Designing a minibinder for a BspA family surface protein

A phenylalanine stands out in the loops of this target, a BspA family leucine-rich repeat surface protein from Segatella copri, possibly represented here by just one domain. Around it lie a second phenylalanine, a tyrosine and a mix of greasy and polar side chains. The binder is a helical protein of 84 residues. All structures and binding outcomes here are computational estimates, and none has been measured.

Target sequence: MKNTLKKVSHFNTEKVESMVNMFYGCSALSSLDLSNFNTKKVRYMKSMFRACSALTTIYAGDKFVTIKVKNGSDMFSGCTNLKGFIDYMNNSDKIDHHYANYKTGYFTKLVGKNGEEMIGAA

Starting binder sequence: MTNKEILEEFKKARNSEDLEKLEKSAKELVKILIKKRKEKDPDIEELPPDSKAYELIKKGGKNSKEVKEAFDFLLMIFETTFIS

This is the structural model for those sequences.
Amino acid sequence: MKNTLKKVSHFNTEKVESMVNMFYGCSALSSLDLSNFNTKKVRYMKSMFRACSALTTIYAGDKFVTIKVKNGSDMFSGCTNLKGFIDYMNNSDKIDHHYANYKTGYFTKLVGKNGEEMIGAA
Amino acid sequence: MTNKEILEEFKKARNSEDLEKLEKSAKELVKILIKKRKEKDPDIEELPPDSKAYELIKKGGKNSKEVKEAFDFLLMIFETTFIS
């Protein structure tokens, strides 16, 4: 499986109210950059990443919020390889929009642009 | 037509400088995406609310650049869903 970062940076999402099924079934998607997403008006995120079974990393910024989300059910259902602050493998019951962040959930904050040489060992 | 052939056909259509032709092609790709996703999961909710790209195509773009951006998103969804 190719490990390719897909960027959705050219969409202005400020006025978007629904992201239902946006990436549903993208089973060849391995990494996704949503750092430019502003979700302040989004009310629905149901199944947004459902069945993204190869997805390991979702990058999102501080403007990815869920404060107006009315239905975010099954947002991460079937994201068996997803890793962030928590990993899906040990948290498969945590699949709704409350886990759509990098501080407590499945997202990752993008750090540095030269990430080919990561110094991660302490 | 195979999924690879469909993808390449719409990649070519994406490069048109004719806004009307671009919008027609993008709408056709949306129809194919909806049909194929429903065949894969008959219970999928494809009707409102829709993705950002569906909204742009339904409302029409101001120019070919906006339509091409939505088109590129739809191509990425098609490729990552149906091409392995």

At the start, the binder's fourth helix lays F73, M76, I77 and T80 across a target surface that includes F11, M22, F23, C26 and L29. Its third helix reaches target F11 through K52 and L56, while binder R37, D41 and I44 gather around target Y24. Each variant is made from, and compared with, the working design, the best one so far. Changes always refer to the binder.

Hypothetically, would I77D+T80L make this binder worse at binding the target or better? Much worse, by prediction. In the fourth helix, I77 rests against target F23 and C26, and T80 nestles among target C26, A28 and L29. The variant cannot be placed reliably. A charge on a greasy surface or extra bulk in a snug spot could be responsible, and neither change is kept.

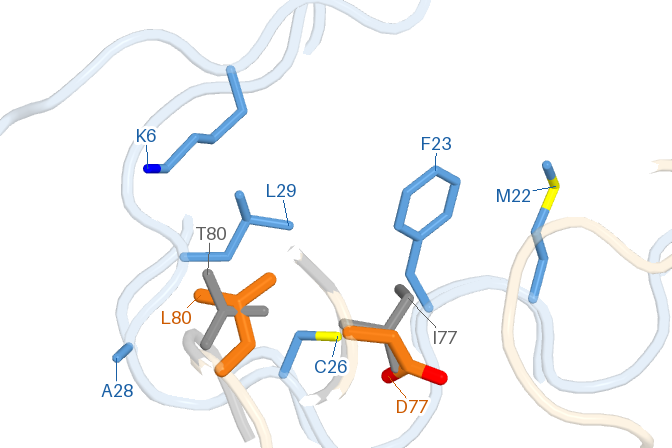
I77D+T80L overlaid on the earlier pose near target F23, C26, A28 and L29, with old side chains gray, new ones orange and target residues blue. In every panel, a dashed line is a polar contact in that particular model; some don't hold up in repeat predictions, and the text doesn't count them.

What happens to predicted binding if we go with L47D+E69G? It improves. Loop residue 47 comes to graze target S18 and V20. In the fourth helix, glycine trades glutamate's contact with target H10 for a light touch along S9, H10 and F11, while binder K65 reaches target H10 and binder A70 reaches target F11. Removing a side chain may let the helix settle closer, though either change could be responsible. Both enter the working design.

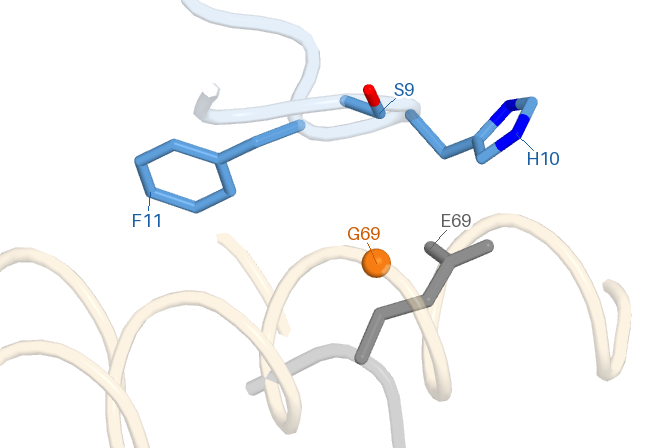
E69G beside target S9, H10 and F11.

Good or bad for binding: P49I+F73Q? Very bad, the prediction says, with no dependable docking position. P49, in the third helix, lies against target N21 and M22, and F73 sits among target V8, F11, M22 and F23. Polar glutamine seems a poor substitute for a ring in that oily hollow, although the proline's loss may also count.

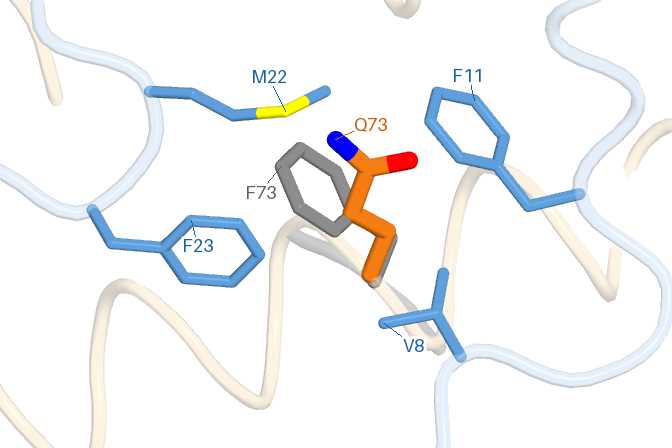
F73Q overlaid on the earlier pose among target V8, F11, M22 and F23.

Would E66D+M76Y make the binder worse or better? Worse, as modelled. Both lie in the fourth helix. Flexible M76 touches target K6, V8, F23 and L32, whereas tyrosine meets only V8 and L29, perhaps because a rigid ring fits less well. Residue 66 loses its faint contact with target H10, and binder K65 also lets go of it.

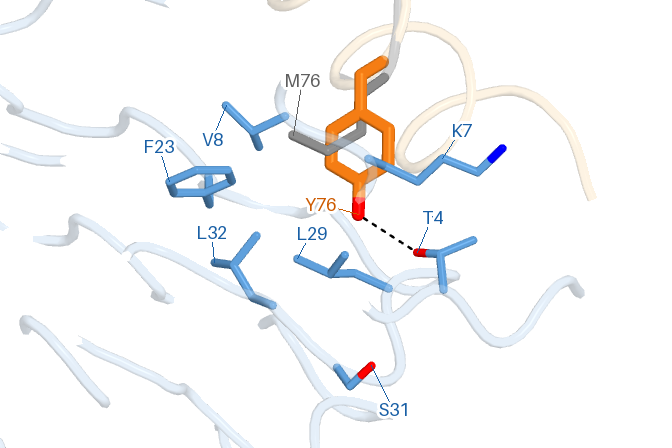
M76Y near target V8, F23, L29 and L32.

What happens if we go with D50L+K52H? Predicted binding improves greatly. In the third helix, K52 by now touches only target S18, while histidine lies against target F11 and V16 and hydrogen-bonds to the backbone of N12. Its compact polar ring seems suited to both jobs. Residue 50 stays off the target, and binder D41 swaps its hydrogen bond to target Y24 for a salt bridge with target R50. The contacts point toward histidine without isolating it, and both changes are carried forward.

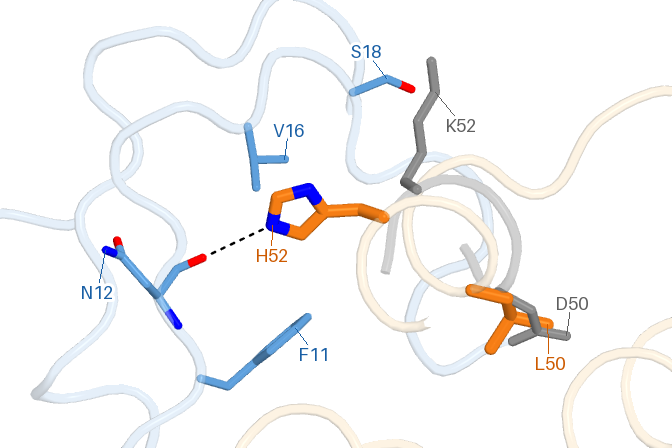
D50L+K52H, with target F11, N12, V16 and S18.

Good or bad for binding: E66P+E79F? Very bad, by prediction. The fourth helix gives up E66's hydrogen bond to target N12 and E79's salt bridge with target K6. Phenylalanine finds only target M1, and proline, which tends to disrupt helices, makes no lasting contact.

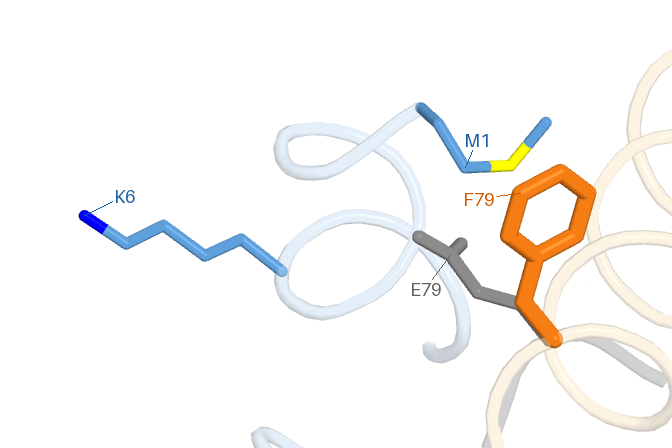
E79F near target M1 and K6.

Hypothetically, would L56G+F73E weaken binding or strengthen it? It is expected to weaken it sharply, and no trustworthy pose emerges. Binder L56 and F73 both lean on target F11. Glycine removes one greasy partner, and glutamate puts a charge in place of the other, so either could be damaging.

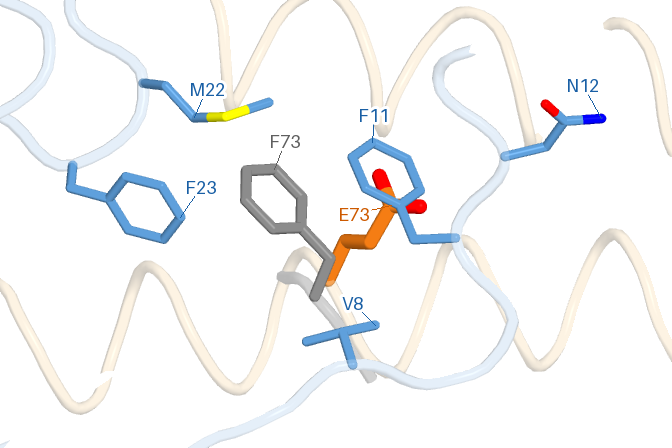
F73E overlaid on the earlier pose near target V8, F11, M22 and F23.

What does L19D+P48K do to predicted binding? It improves it. Residue 19, in the second helix, is away from the target, and lysine at 48, in the third, only brushes the target S18 that proline rested on. Elsewhere, binder D41 returns from target R50 to its hydrogen bond with Y24, binder I44 meets target N21, and binder E45 pairs with target K46. The benefit may be indirect, through a repositioned binder loop. Both changes join the working design.

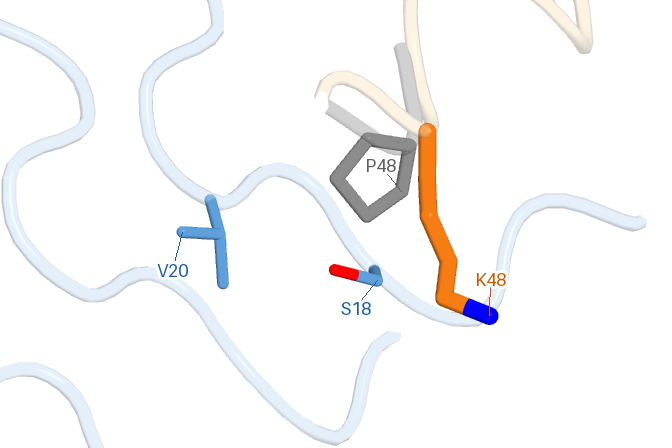
P48K beside target S18 and V20.

Good or bad for binding: E79P+T80V? Very bad, as computed. Proline loses the salt bridge with target K6 and may distort the end of the fourth helix. Valine still touches target C26 and A28, but loses L29 and the backbone hydrogen bonds that T80 makes with target S27 and A28.

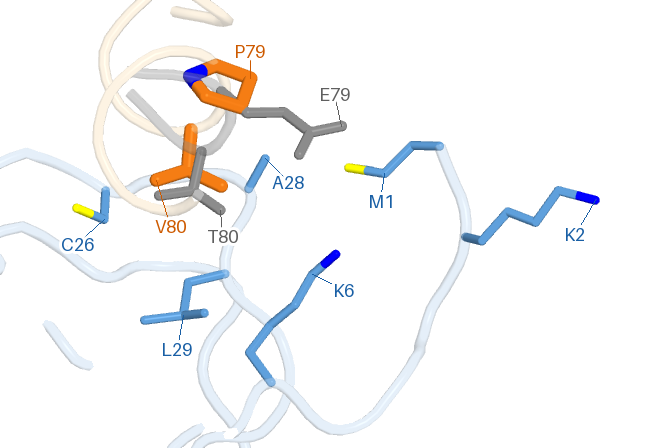
E79P+T80V near target K6, C26, A28 and L29.

Would E79K+T80E make binding worse or better? Much worse, in the prediction. Lysine at 79 abandons target K6, a like charge. E80 takes over that salt bridge and retains the backbone bonds, but binder D41 loses its hydrogen bond to target Y24 and binder T81 leaves target G25. Moving the acid along by one position apparently does not reproduce the original fit.

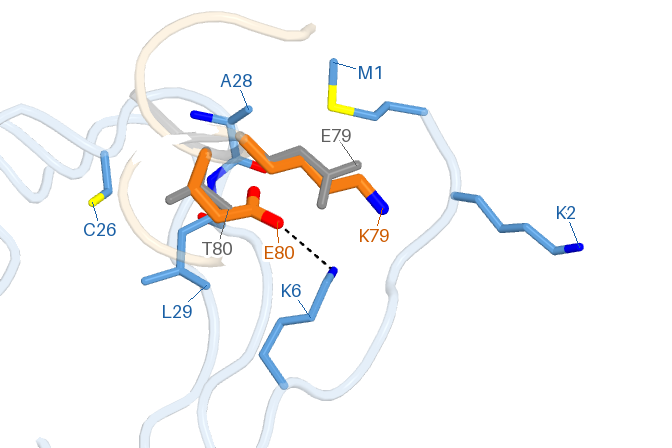
E79K+T80E near target K6, C26, A28 and L29.

What happens if we go with R37K+L56F? Predicted binding gets weaker. From the second helix, R37 hydrogen-bonds to the backbone of target N21 and M22, which lysine merely skims, perhaps for want of arginine's broad, forked tip. The phenylalanine at 56 contacts target N12 instead of F11.

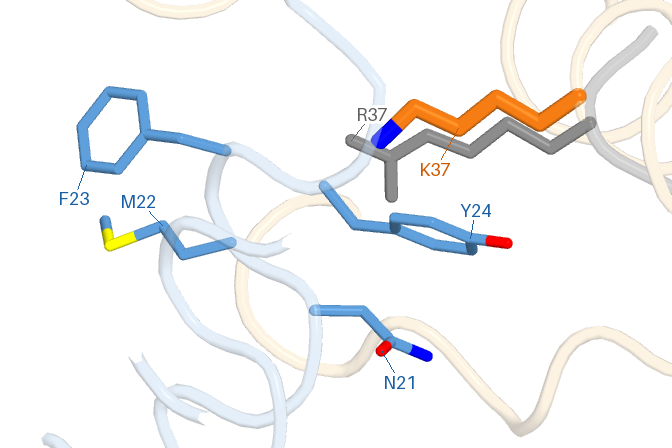
R37K beside target N21, M22 and Y24.

Good or bad for binding: I77K+T80E? Very bad, by prediction, with no reliable placement on the target. Charges replace both I77, against target F23, and T80, against target C26, A28 and L29. Since E80 still docked in another variant, suspicion falls on 77, where both charges tried accompany a lost pose, though neither is tested alone.

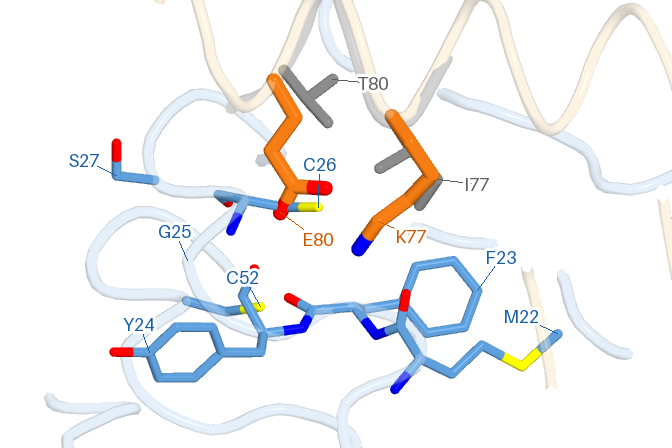
I77K+T80E overlaid on the earlier pose near target F23, C26 and S27.

Hypothetically, would L56R+E79M make this binder worse or better? Worse, as modelled. Arginine gives up leucine's contact with target F11 and finds no replacement. Methionine stays loosely near target K6 but has no charge for a salt bridge.

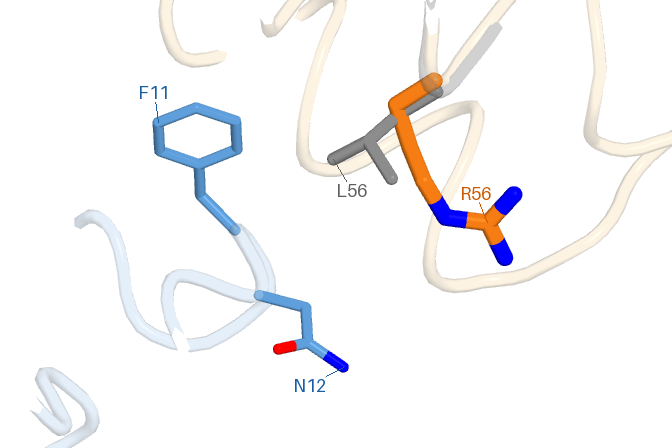
L56R near target F11 and N12.

What happens to predicted binding with R37K+E66K? It weakens. Lysine at 37 again fails to hold the target backbone at N21 and M22, and lysine at 66 loses the hydrogen bond to target N12. Binder I44 also slips off target N21. Keeping the positive charge at 37 appears insufficient, though the second change shares the suspicion.

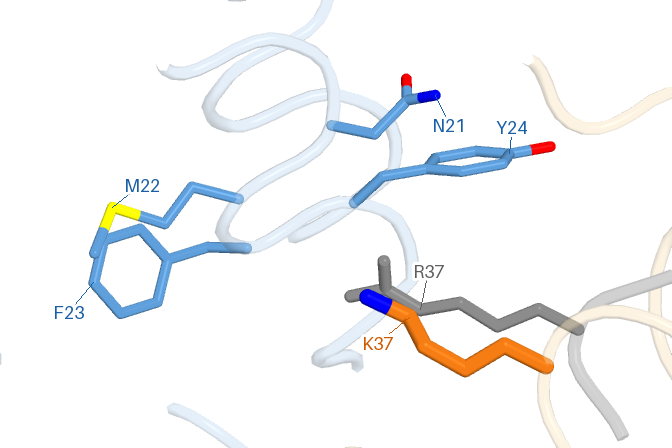
R37K near target N21, M22, F23 and Y24.

Good or bad for binding: N3D+M76L? Neither, by prediction. Residue 3, in the first helix, lies away from the target. Leucine at 76 keeps contact with target K6 and loses F23, suggesting that a greasy side chain of similar size is tolerated. The working design stays as it is.

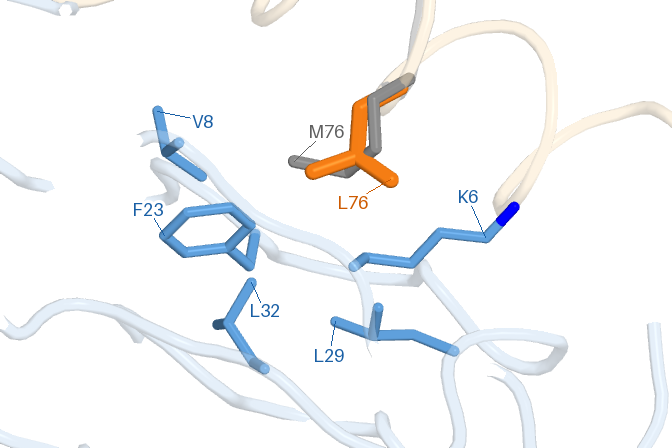
M76L near target K6, V8 and F23.

Would G69T+M76F make binding worse or better? Much worse, as computed. Threonine presses against target H10 and F11, and phenylalanine spreads across target T4, V8, F23, L29 and L32. Yet binder K65 leaves target H10, binder E66 loses its side-on contact with target N12, and binder E79 loses its salt bridge with target K6. The added bulk may pry the fourth helix out of position.

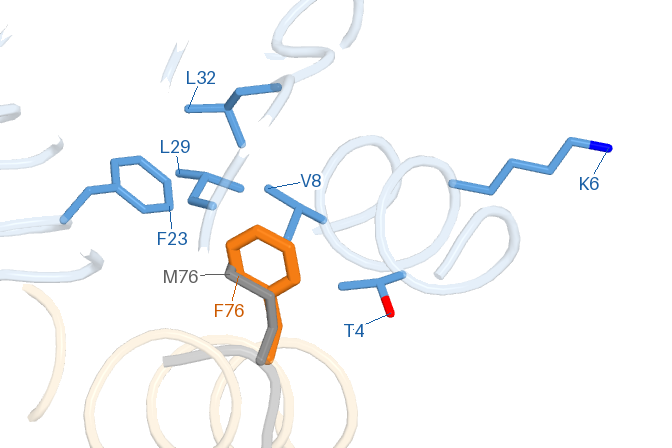
M76F among target T4, V8, F23, L29 and L32.

What happens if we go with L22I+H52E? Predicted binding gets weaker. Binder residue 22, in the second helix, stays clear of the target. Glutamate at 52 loses histidine's hold on target F11 and the N12 backbone, and only grazes V16, E17 and S18. An acid plausibly suits neither the greasy surface nor the nearby target E17.

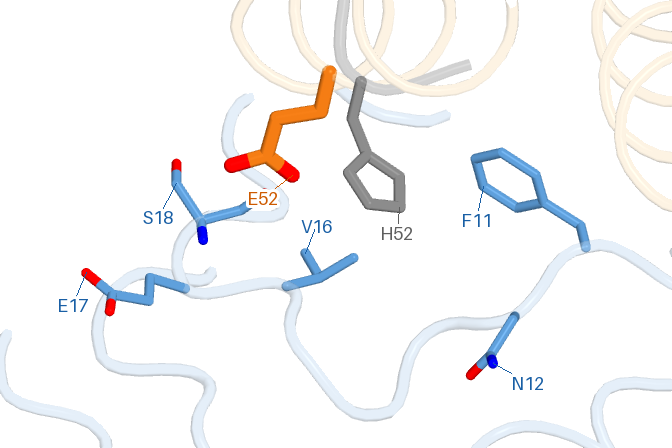
H52E near target F11, N12, V16 and E17.

The best design overall carries L47D+E69G, D50L+K52H and L19D+P48K. It is predicted to bind far better than the starting design, with a confidently modelled interface.

Final binder sequence: MTNKEILEEFKKARNSEDDEKLEKSAKELVKILIKKRKEKDPDIEEDKPLSHAYELIKKGGKNSKEVKGAFDFLLMIFETTFIS

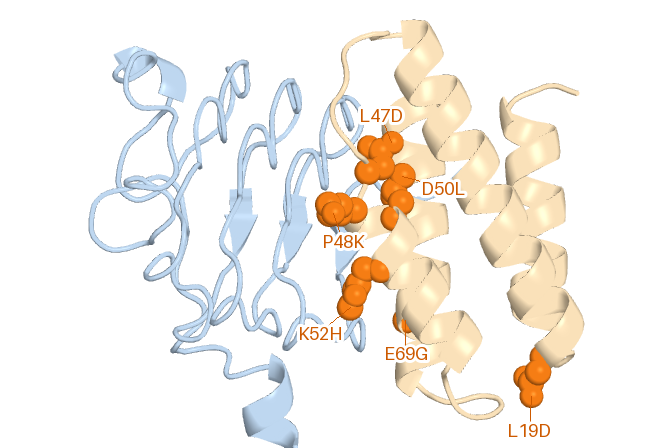
The final complex, with the target pale blue, the binder pale orange and side chains that differ from the start as orange spheres.

Because the changes come in pairs, preferences at single positions remain inferences. The predictions favor a greasy core, with binder F73 among target V8, F11, M22 and F23, I77 against target F23, and L56 against target F11. They favor histidine at 52, a medium-sized nonpolar residue such as methionine or leucine at 76, glycine at 69, and threonine at 80, where the binder backbone bonds to target S27 and A28.

Around that core, they favor specific polar partners: binder R37 for the target backbone at N21 and M22, E66 for target N12, and E79 for target K6, with binder D41 and E45 meeting target Y24 and K46. They argue against charged or polar replacements at 56, 73 and 77, aromatic rings at 76, prolines in the fourth helix, and added bulk that gains local contact at the expense of these polar anchors.